A single methionine lies among the β-strands of this site on human LAMTOR5, a subunit of the Ragulator complex. Beside it, the target offers an open strand edge and a helix with a largely hydrophobic face.

Target sequence: MEATLEQHLEDTMKNPSIVGVLCTDSQGLNLGCRGTLSDEHAGVISVLAQQAAKLTSDPTDIPVVCLESDNGNIMIQKHDGITVAVHKMAS

Starting minibinder, 84 residues: NDDDDKKNIVTITIRMRLKGAGGPLPSEDDFKDKNIITIRFNKKTGRFVVRKSKKFANASAKVVRDLALFLALFAFSSVFFDHQ

Backbone model:
Amino acid sequence: MEATLEQHLEDTMKNPSIVGVLCTDSQGLNLGCRGTLSDEHAGVISVLAQQAAKLTSDPTDIPVVCLESDNGNIMIQKHDGITVAVHKMAS
Amino acid sequence: NDDDDKKNIVTITIRMRLKGAGGPLPSEDDFKDKNIITIRFNKKTGRFVVRKSKKFANASAKVVRDLALFLALFAFSSVFFDHQ
Repeated sequence: MEATLEQHLEDTMKNPSIVGVLCTDSQGLNLGCRGTLSDEHAGVISVLAQQAAKLTSDPTDIPVVCLESDNGNIMIQKHDGITVAVHKMAS
Repeated sequence: NDDDDKKNIVTITIRMRLKGAGGPLPSEDDFKDKNIITIRFNKKTGRFVVRKSKKFANASAKVVRDLALFLALFAFSSVFFDHQ
């Protein structure tokens, strides 16, 4: 069996600063999540990544988004049709 | 008193990474580059402040507005930004 998305999510959560992780497909479907991020976040995270991509017409640009608040940072990247969001507690 | 201001401020920072560069996960180091666009929303006053580097000079005003509206929605959603 090849490594699964679930294994990648577990590996990501091994970083003690990471308190949540979520992956969506291009349609906003939750492919898997851990910790503070759950099904209810998948659609909005996907839309944010899609909107960020519209800031440029250059297809070689990959949008990276950071949402910052007093409850840590949610960092979002869309790559190869997969959107990954990581919730990291600030220092 | 930066802590009180921080409770009222939510920020979205966006940069572009070259396809194939960087790792599979985003990190704070991605946002140390000065080629960013930043939108700050103050929950107390309802004001937006947008700062754009030259990289984003041609960014659509509509897209920036839509991102700002999403940021405002996040600012009032306890699910994403609630510190309680």

The structures and binding effects described here, however plausible, were all computed rather than measured.

At the start, the binder's first strand paired with the target's edge through backbone hydrogen bonds, from target Ile62 to Glu68. The following loop laid binder Pro26, Glu28 and Phe31 against the methionine, target Met75, and the binder's helix covered the target's. Each mutant was compared with the reference, meaning the best design up to that point.

## Mutant 1: D82H, H83S

In the binder's tail, Asp82 grazed target Asn71 and His83 had no lasting partner. The sequence containing D82H and H83S was predicted to bind slightly more tightly, and it became the reference. Neither new residue held a contact, but binder Val79, Phe80 and Phe81 gained contacts with target His41, Leu37 and Asn71, respectively. The tail may simply have settled better.

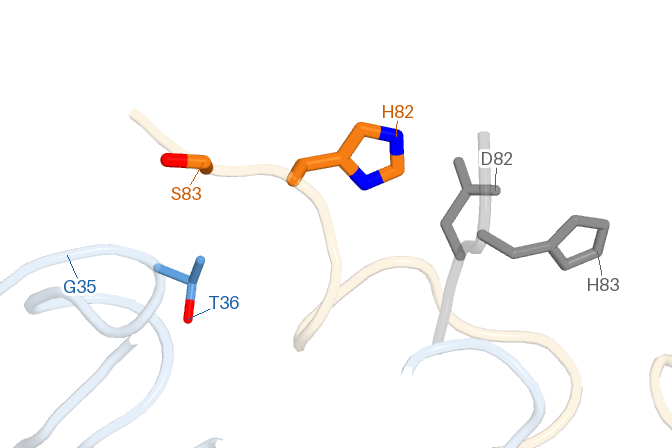
D82H and H83S near target Gly35 and Thr36, with the old binder laid onto the new pose, old side chains gray, new ones orange and target residues blue. Throughout, dashed lines are the polar contacts of just the one model drawn; the description keeps to bonds found in a majority of the models.

## Mutant 2: R17M, L25T, L67I, F74H

Binder Arg17 hydrogen-bonded to target Ile62 and Gln77, and binder Leu25 rested on target Thr12 and Val84. Binder Leu67 met target Gln51 and Leu55, while binder Phe74 met target Ser69. In the model, the four mutations made the binder far less sticky, and they were dropped.

Binder Ile67 kept the leucine's partners, but Thr25 and His74 made only glancing contact, and Met17 lost the bond to target Gln77. The pose shifted and the strand pairing slipped by two residues, so that binder Thr13 replaced Thr11 opposite target Glu68. That slip probably mattered, though no single mutation can be blamed.

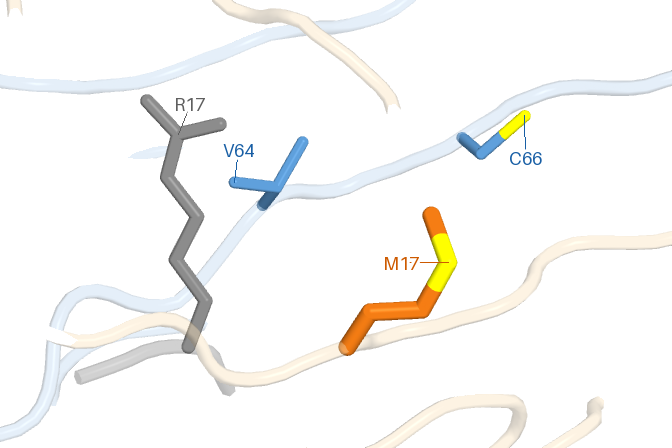
R17M beside target Val64 and Cys66, with the old binder laid onto the new pose.

## Mutant 3: I12L, D30F, D66K

Binder Ile12 lay against target Val65 and Leu67, binder Asp30 touched target Val64, and binder Asp66, on the helix, just reached target Gln51. Introduced into the reference, the mutations produced a predicted gain in binding and were kept.

Binder Leu12 retained both partners, Phe30 had no steady contact yet, and Lys66 lay along target Val47 and Gln51. Lysine's long hydrocarbon stem can cover surface that a short aspartate cannot, which may explain part of this shared gain.

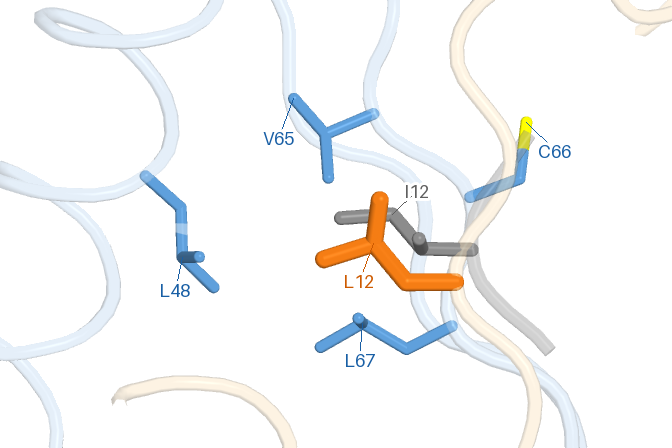
I12L among target Leu48, Val65, Cys66 and Leu67.

## Mutant 4: K6P, F70L

Binder Lys6 sat in a loop without a stable contact, whereas Phe70, on the helix, covered target Val44, Val47 and Leu48. Carrying K6P and F70L, the binder formed a modelled interaction that roughly matched that of the reference, which stayed in place. Binder Pro6 brushed target Asp70, and binder Leu70 covered the same patch as the ring had. That patch apparently accepted aliphatic and aromatic side chains alike.

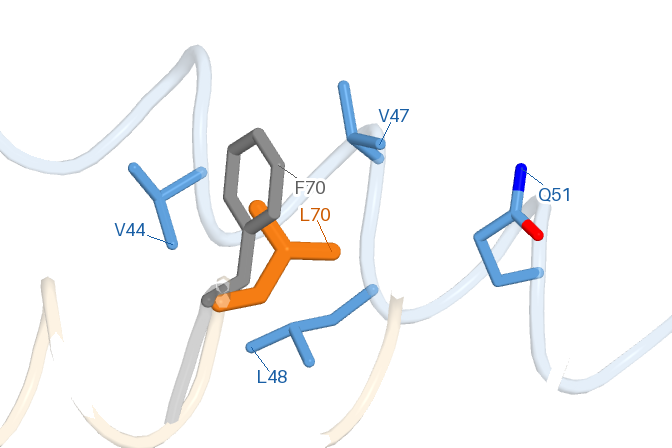
F70L facing target Val44, Val47, Leu48 and Gln51.

## Mutant 5: F31R, F80I

Both mutations removed rings from binder loops: Phe31 touched target Val64, and Phe80 touched target Leu67, Ser69 and Ile74. The resulting sequence was predicted to bind about as tightly as before and was not kept. Binder Arg31 found no regular partner, and Ile80 only skimmed target Glu40. New polar contacts from binder Lys19 to target Asp58 and Thr60 may have offset the lost packing.

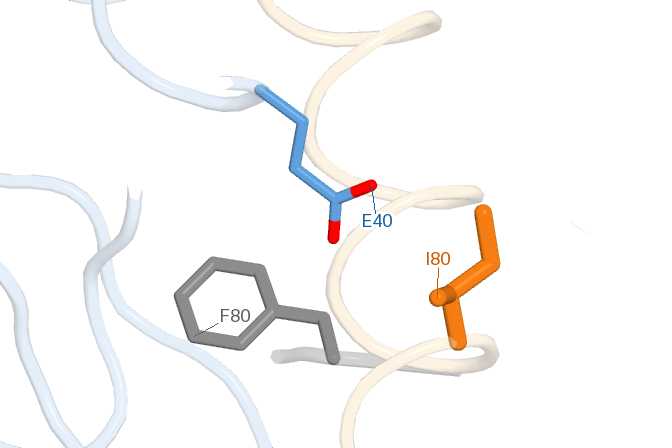
F80I near target Glu40, with the old binder laid onto the new pose.

## Mutant 6: L18P, V64I, F81A

Binder Leu18, at the end of the first strand, lightly touched target Thr60 and Ile62, while binder Val64 and Phe81 had no settled contacts. The mutations left the modelled binder about as sticky as before, and the reference stood. The replacements were equally peripheral. Proline cannot donate a backbone hydrogen bond, but position 18 made none to the target, which may be why it was tolerated.

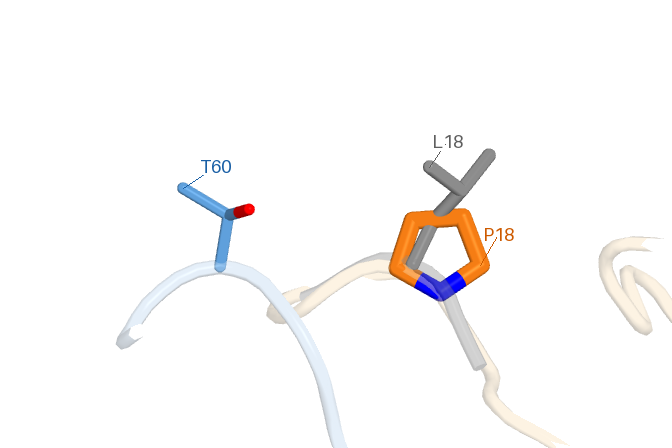
L18P next to target Thr60.

## Mutant 7: T38I, F74I

Binder Thr38, on the second strand, had no steady partner. Binder Phe74 by now nestled among target His41, Val44, Ile45, Leu67 and Ile74. Together, T38I and F74I produced a loss in predicted binding and were discarded.

Binder Ile38 remained disengaged, and the isoleucine at binder position 74 reached only target Val44 and Leu67. A short side chain that branches next to the backbone probably filled this hollow poorly.

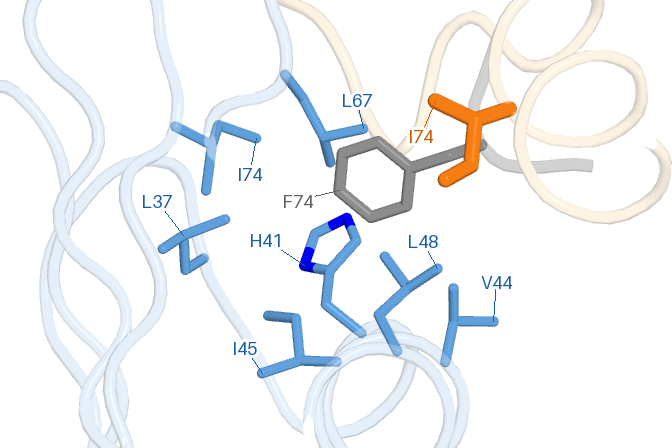
F74I surrounded by target Leu37, His41, Val44, Ile45, Leu48, Leu67 and Ile74.

## Mutant 8: K66N, S77L

Binder Lys66 lay on target Val47 and Gln51, and binder Ser77 grazed target His41. With K66N and S77L, the computed interaction was weaker than that of the reference, so neither was retained. Binder Asn66 hydrogen-bonded to target Gln51 but lost Val47, while binder Leu77 made a backbone hydrogen bond with target His41. Hydrogen bonds at a surface compete with water, and these may not have repaid the lost nonpolar contact.

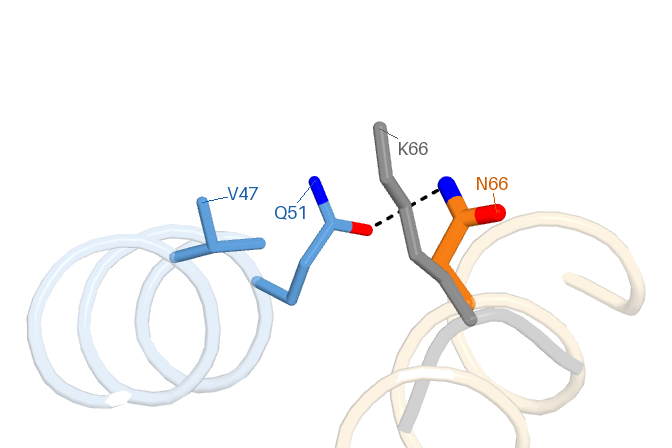
K66N beside target Val47 and Gln51.

## Mutant 9: K6P, L18P, F74M, F81A

Binder Lys6, Leu18 and Phe81 had little or no contact, whereas Phe74 occupied the hollow between the target's helix and sheet. The sequence containing all four mutations was predicted to bind more tightly and became the reference.

Both prolines and the alanine stayed marginal. Binder Met74 touched target His41, Val44 and Leu67, and nearby binder Leu73, Ser78 and Val79 gained contacts with target Val44, Glu40 and Ile74, respectively. Methionine, like isoleucine, had fewer partners than phenylalanine, but its flexibility may have let its neighbors settle closer. The other three mutations had appeared in neutral mutants, which points toward F74M without isolating it.

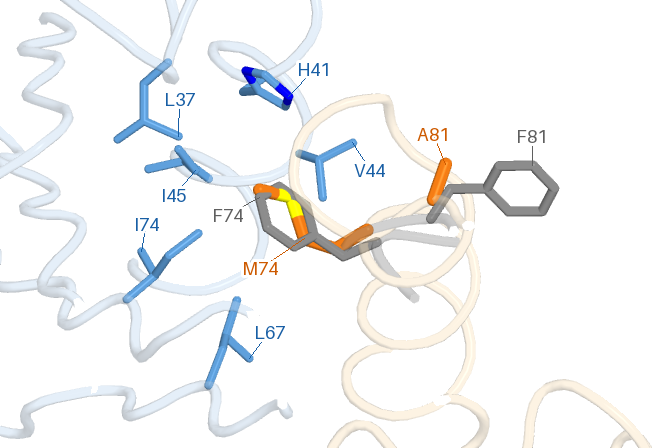
F74M and F81A, with target Leu37, His41, Val44, Ile45, Leu67 and Ile74.

## Mutant 10: P6H, H82A

Binder Pro6 brushed target Asp70, to which binder His82 made a hydrogen bond. P6H and H82A rendered the binder slightly stickier in the prediction, and both were carried forward. Binder His6 remained marginal and Ala82 lost the bond, so the local contacts do not explain the gain. Farther away, binder Leu25 settled onto target Ile76, Gln77 and Val86.

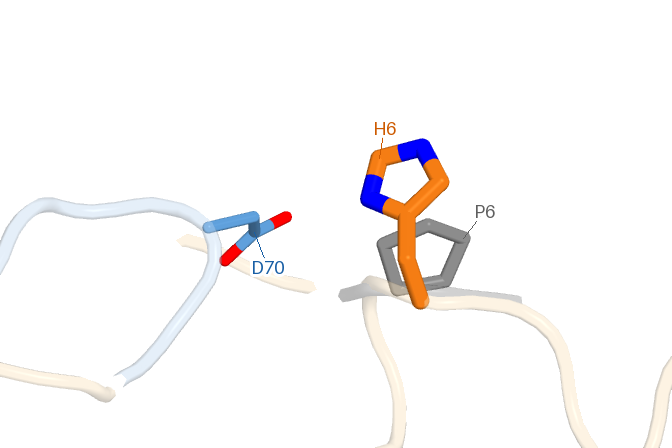
P6H near target Asp70.

## Mutant 11: H6A, T13S, V79P, A81L

Binder His6 and Ala81 were peripheral, and Thr13 paired with the backbone of target Cys66. Binder Val79 sat against target His41, Ile74 and His87. Placed in the reference, the mutations lowered predicted binding and were set aside.

Binder Ala6 stayed peripheral, Ser13 kept the pairing, and Leu81 reached target Ser69. Binder Pro79 touched target Thr36 and His41 but no longer Ile74 or His87. That change, or serine's weaker preference for strands, could account for the loss.

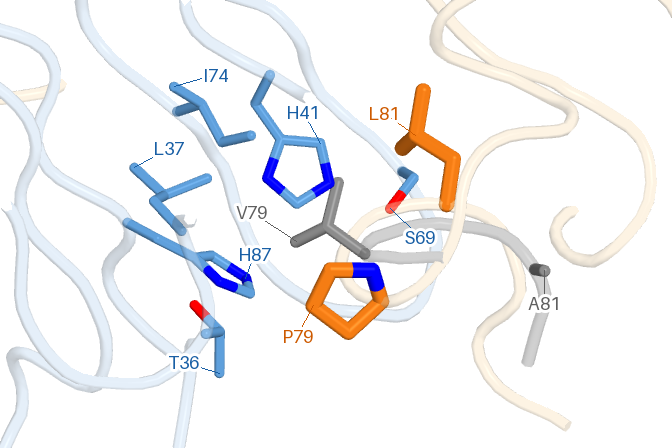
V79P and A81L, with target Thr36, Leu37, His41, Ser69, Ile74 and His87.

## Mutant 12: V10Y, T11H, M16W, G23Q

Along the binder's first strand, Val10 touched target Ser69, Thr11 paired with target Glu68, and Met16 fitted against target Thr56, Asp61 and Pro63. The backbone of binder Gly23 bonded to target Gln77. Carrying these mutations, the binder formed a far weaker predicted interaction, and the reference was unchanged.

Binder Tyr10 and His11 kept the old contacts, and Trp16 even added target Leu55 and Ile62. However, binder Gln23 lost the hydrogen bond, and Ile14 and Leu25 lost packing. The bulky tryptophan may have crowded its neighbors, or the loop may have needed glycine's flexibility.

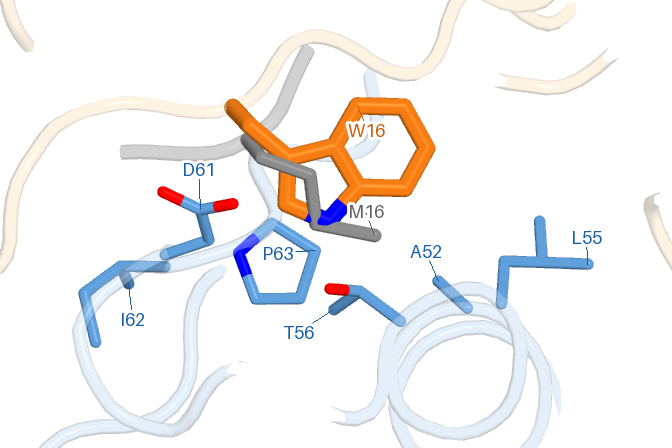
M16W among target Ala52, Leu55, Thr56, Asp61, Ile62 and Pro63.

## Mutant 13: L25D, F30L

In the binder's long loop, Leu25 covered target Met75, Ile76, Gln77 and Val86, and Phe30 now rested on target Val64. The sequence containing L25D and F30L was predicted to bind more loosely and was dropped. Neither replacement held a contact, and binder Arg17 lost its bond to target Gln77. Burying a charge on this mostly nonpolar surface would be costly, so the aspartate probably favored water, although losing the ring may also have hurt.

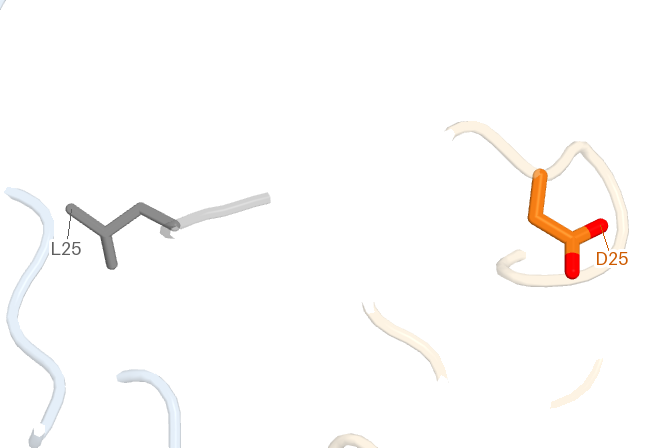
L25D, with the old binder laid onto the new pose and no target residue close enough to draw.

## Mutant 14: H6P, F70L, S83H

Binder His6 skimmed target Asp70, binder Phe70 covered target Val44, Val47 and Leu48, and binder Ser83 had no fixed partner. The mutations made the modelled binder neither noticeably more nor less sticky, and they were not adopted. Binder Pro6 and His83 stayed on the margins, and Leu70 again kept the ring's partners, supporting the reading of mutant 4.

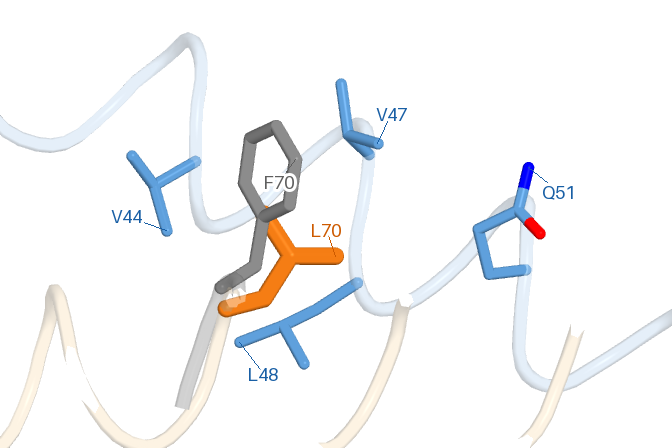
F70L against target Val44, Val47, Leu48 and Gln51.

## Mutant 15: L25F, E28Y, A82I

Binder Leu25 lay on the sheet around target Met75, binder Glu28 hydrogen-bonded to target Asn73, and binder Ala82 had no lasting contact. Introduced into the reference, the mutations produced a computed loss in binding and were not kept.

Binder Tyr28 preserved the bond and added target Met75, while binder Ile82 reached target Asn71. Binder Phe25, however, moved to target His8, Thr12, Val21 and Val84, and binder Arg17 and Pro26 lost their packing on target Val64. The larger side chains may have pulled the loop out of place.

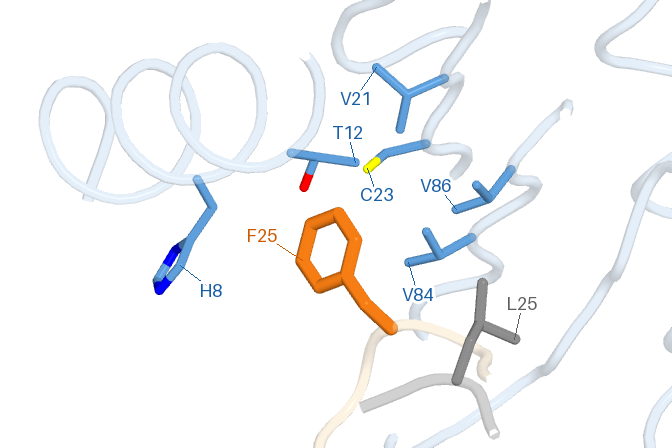
L25F near target His8, Thr12, Val21, Cys23, Val84 and Val86, with the old binder laid onto the new pose.

## The final design

The best design overall was mutant 10, predicted to bind far better than the start. It accumulated the changes of mutants 1, 3, 9 and 10, for a net K6H, I12L, L18P, D30F, D66K, F74M, F81A, D82A and H83S.

Final sequence: NDDDDHKNIVTLTIRMRPKGAGGPLPSEDFFKDKNIITIRFNKKTGRFVVRKSKKFANASAKVVRKLALFLALMAFSSVFAASQ

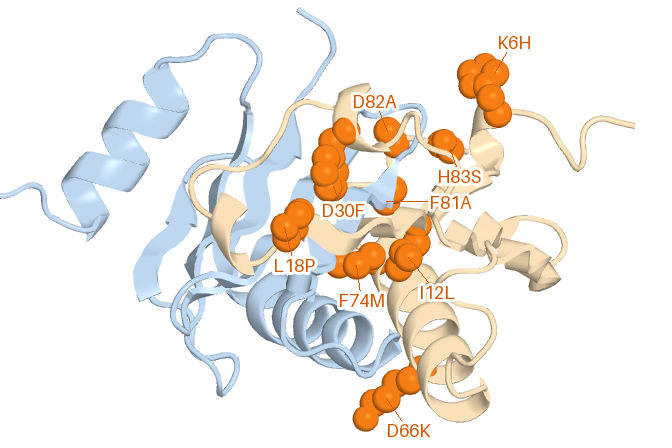
The final complex, with the target pale blue, the binder pale orange and side chains that differ from the start as orange spheres.

The predictions favored a binder whose residues 11, 13, 15, 17 and 19 paired with the target's backbone from Glu68 back to Thr60. Between them sat medium-sized hydrophobic side chains at 12, 14 and 16, and binder Arg17 also reached target Gln77. Over the sheet around target Met75 and Val64, the favored loop carried Gly23, Leu25, Pro26 and Phe30.

Against the target's helix, the models preferred a long side chain such as lysine at binder position 66, leucine at 67, phenylalanine or leucine at 70, methionine at 74 and valine at 79. Binder positions 6, 18 and 81 to 83 made little contact and appeared more permissive.

The predictions disfavored designs with aspartate, threonine or phenylalanine at binder position 25, isoleucine or histidine at 74, tryptophan at 16, methionine at 17, asparagine at 66 or proline at 79. Because the mutations always came in groups, each preference remains an inference. Several disfavored mutants gained contacts at the mutated residue while losing them elsewhere, so a substitution is best judged across the whole interface.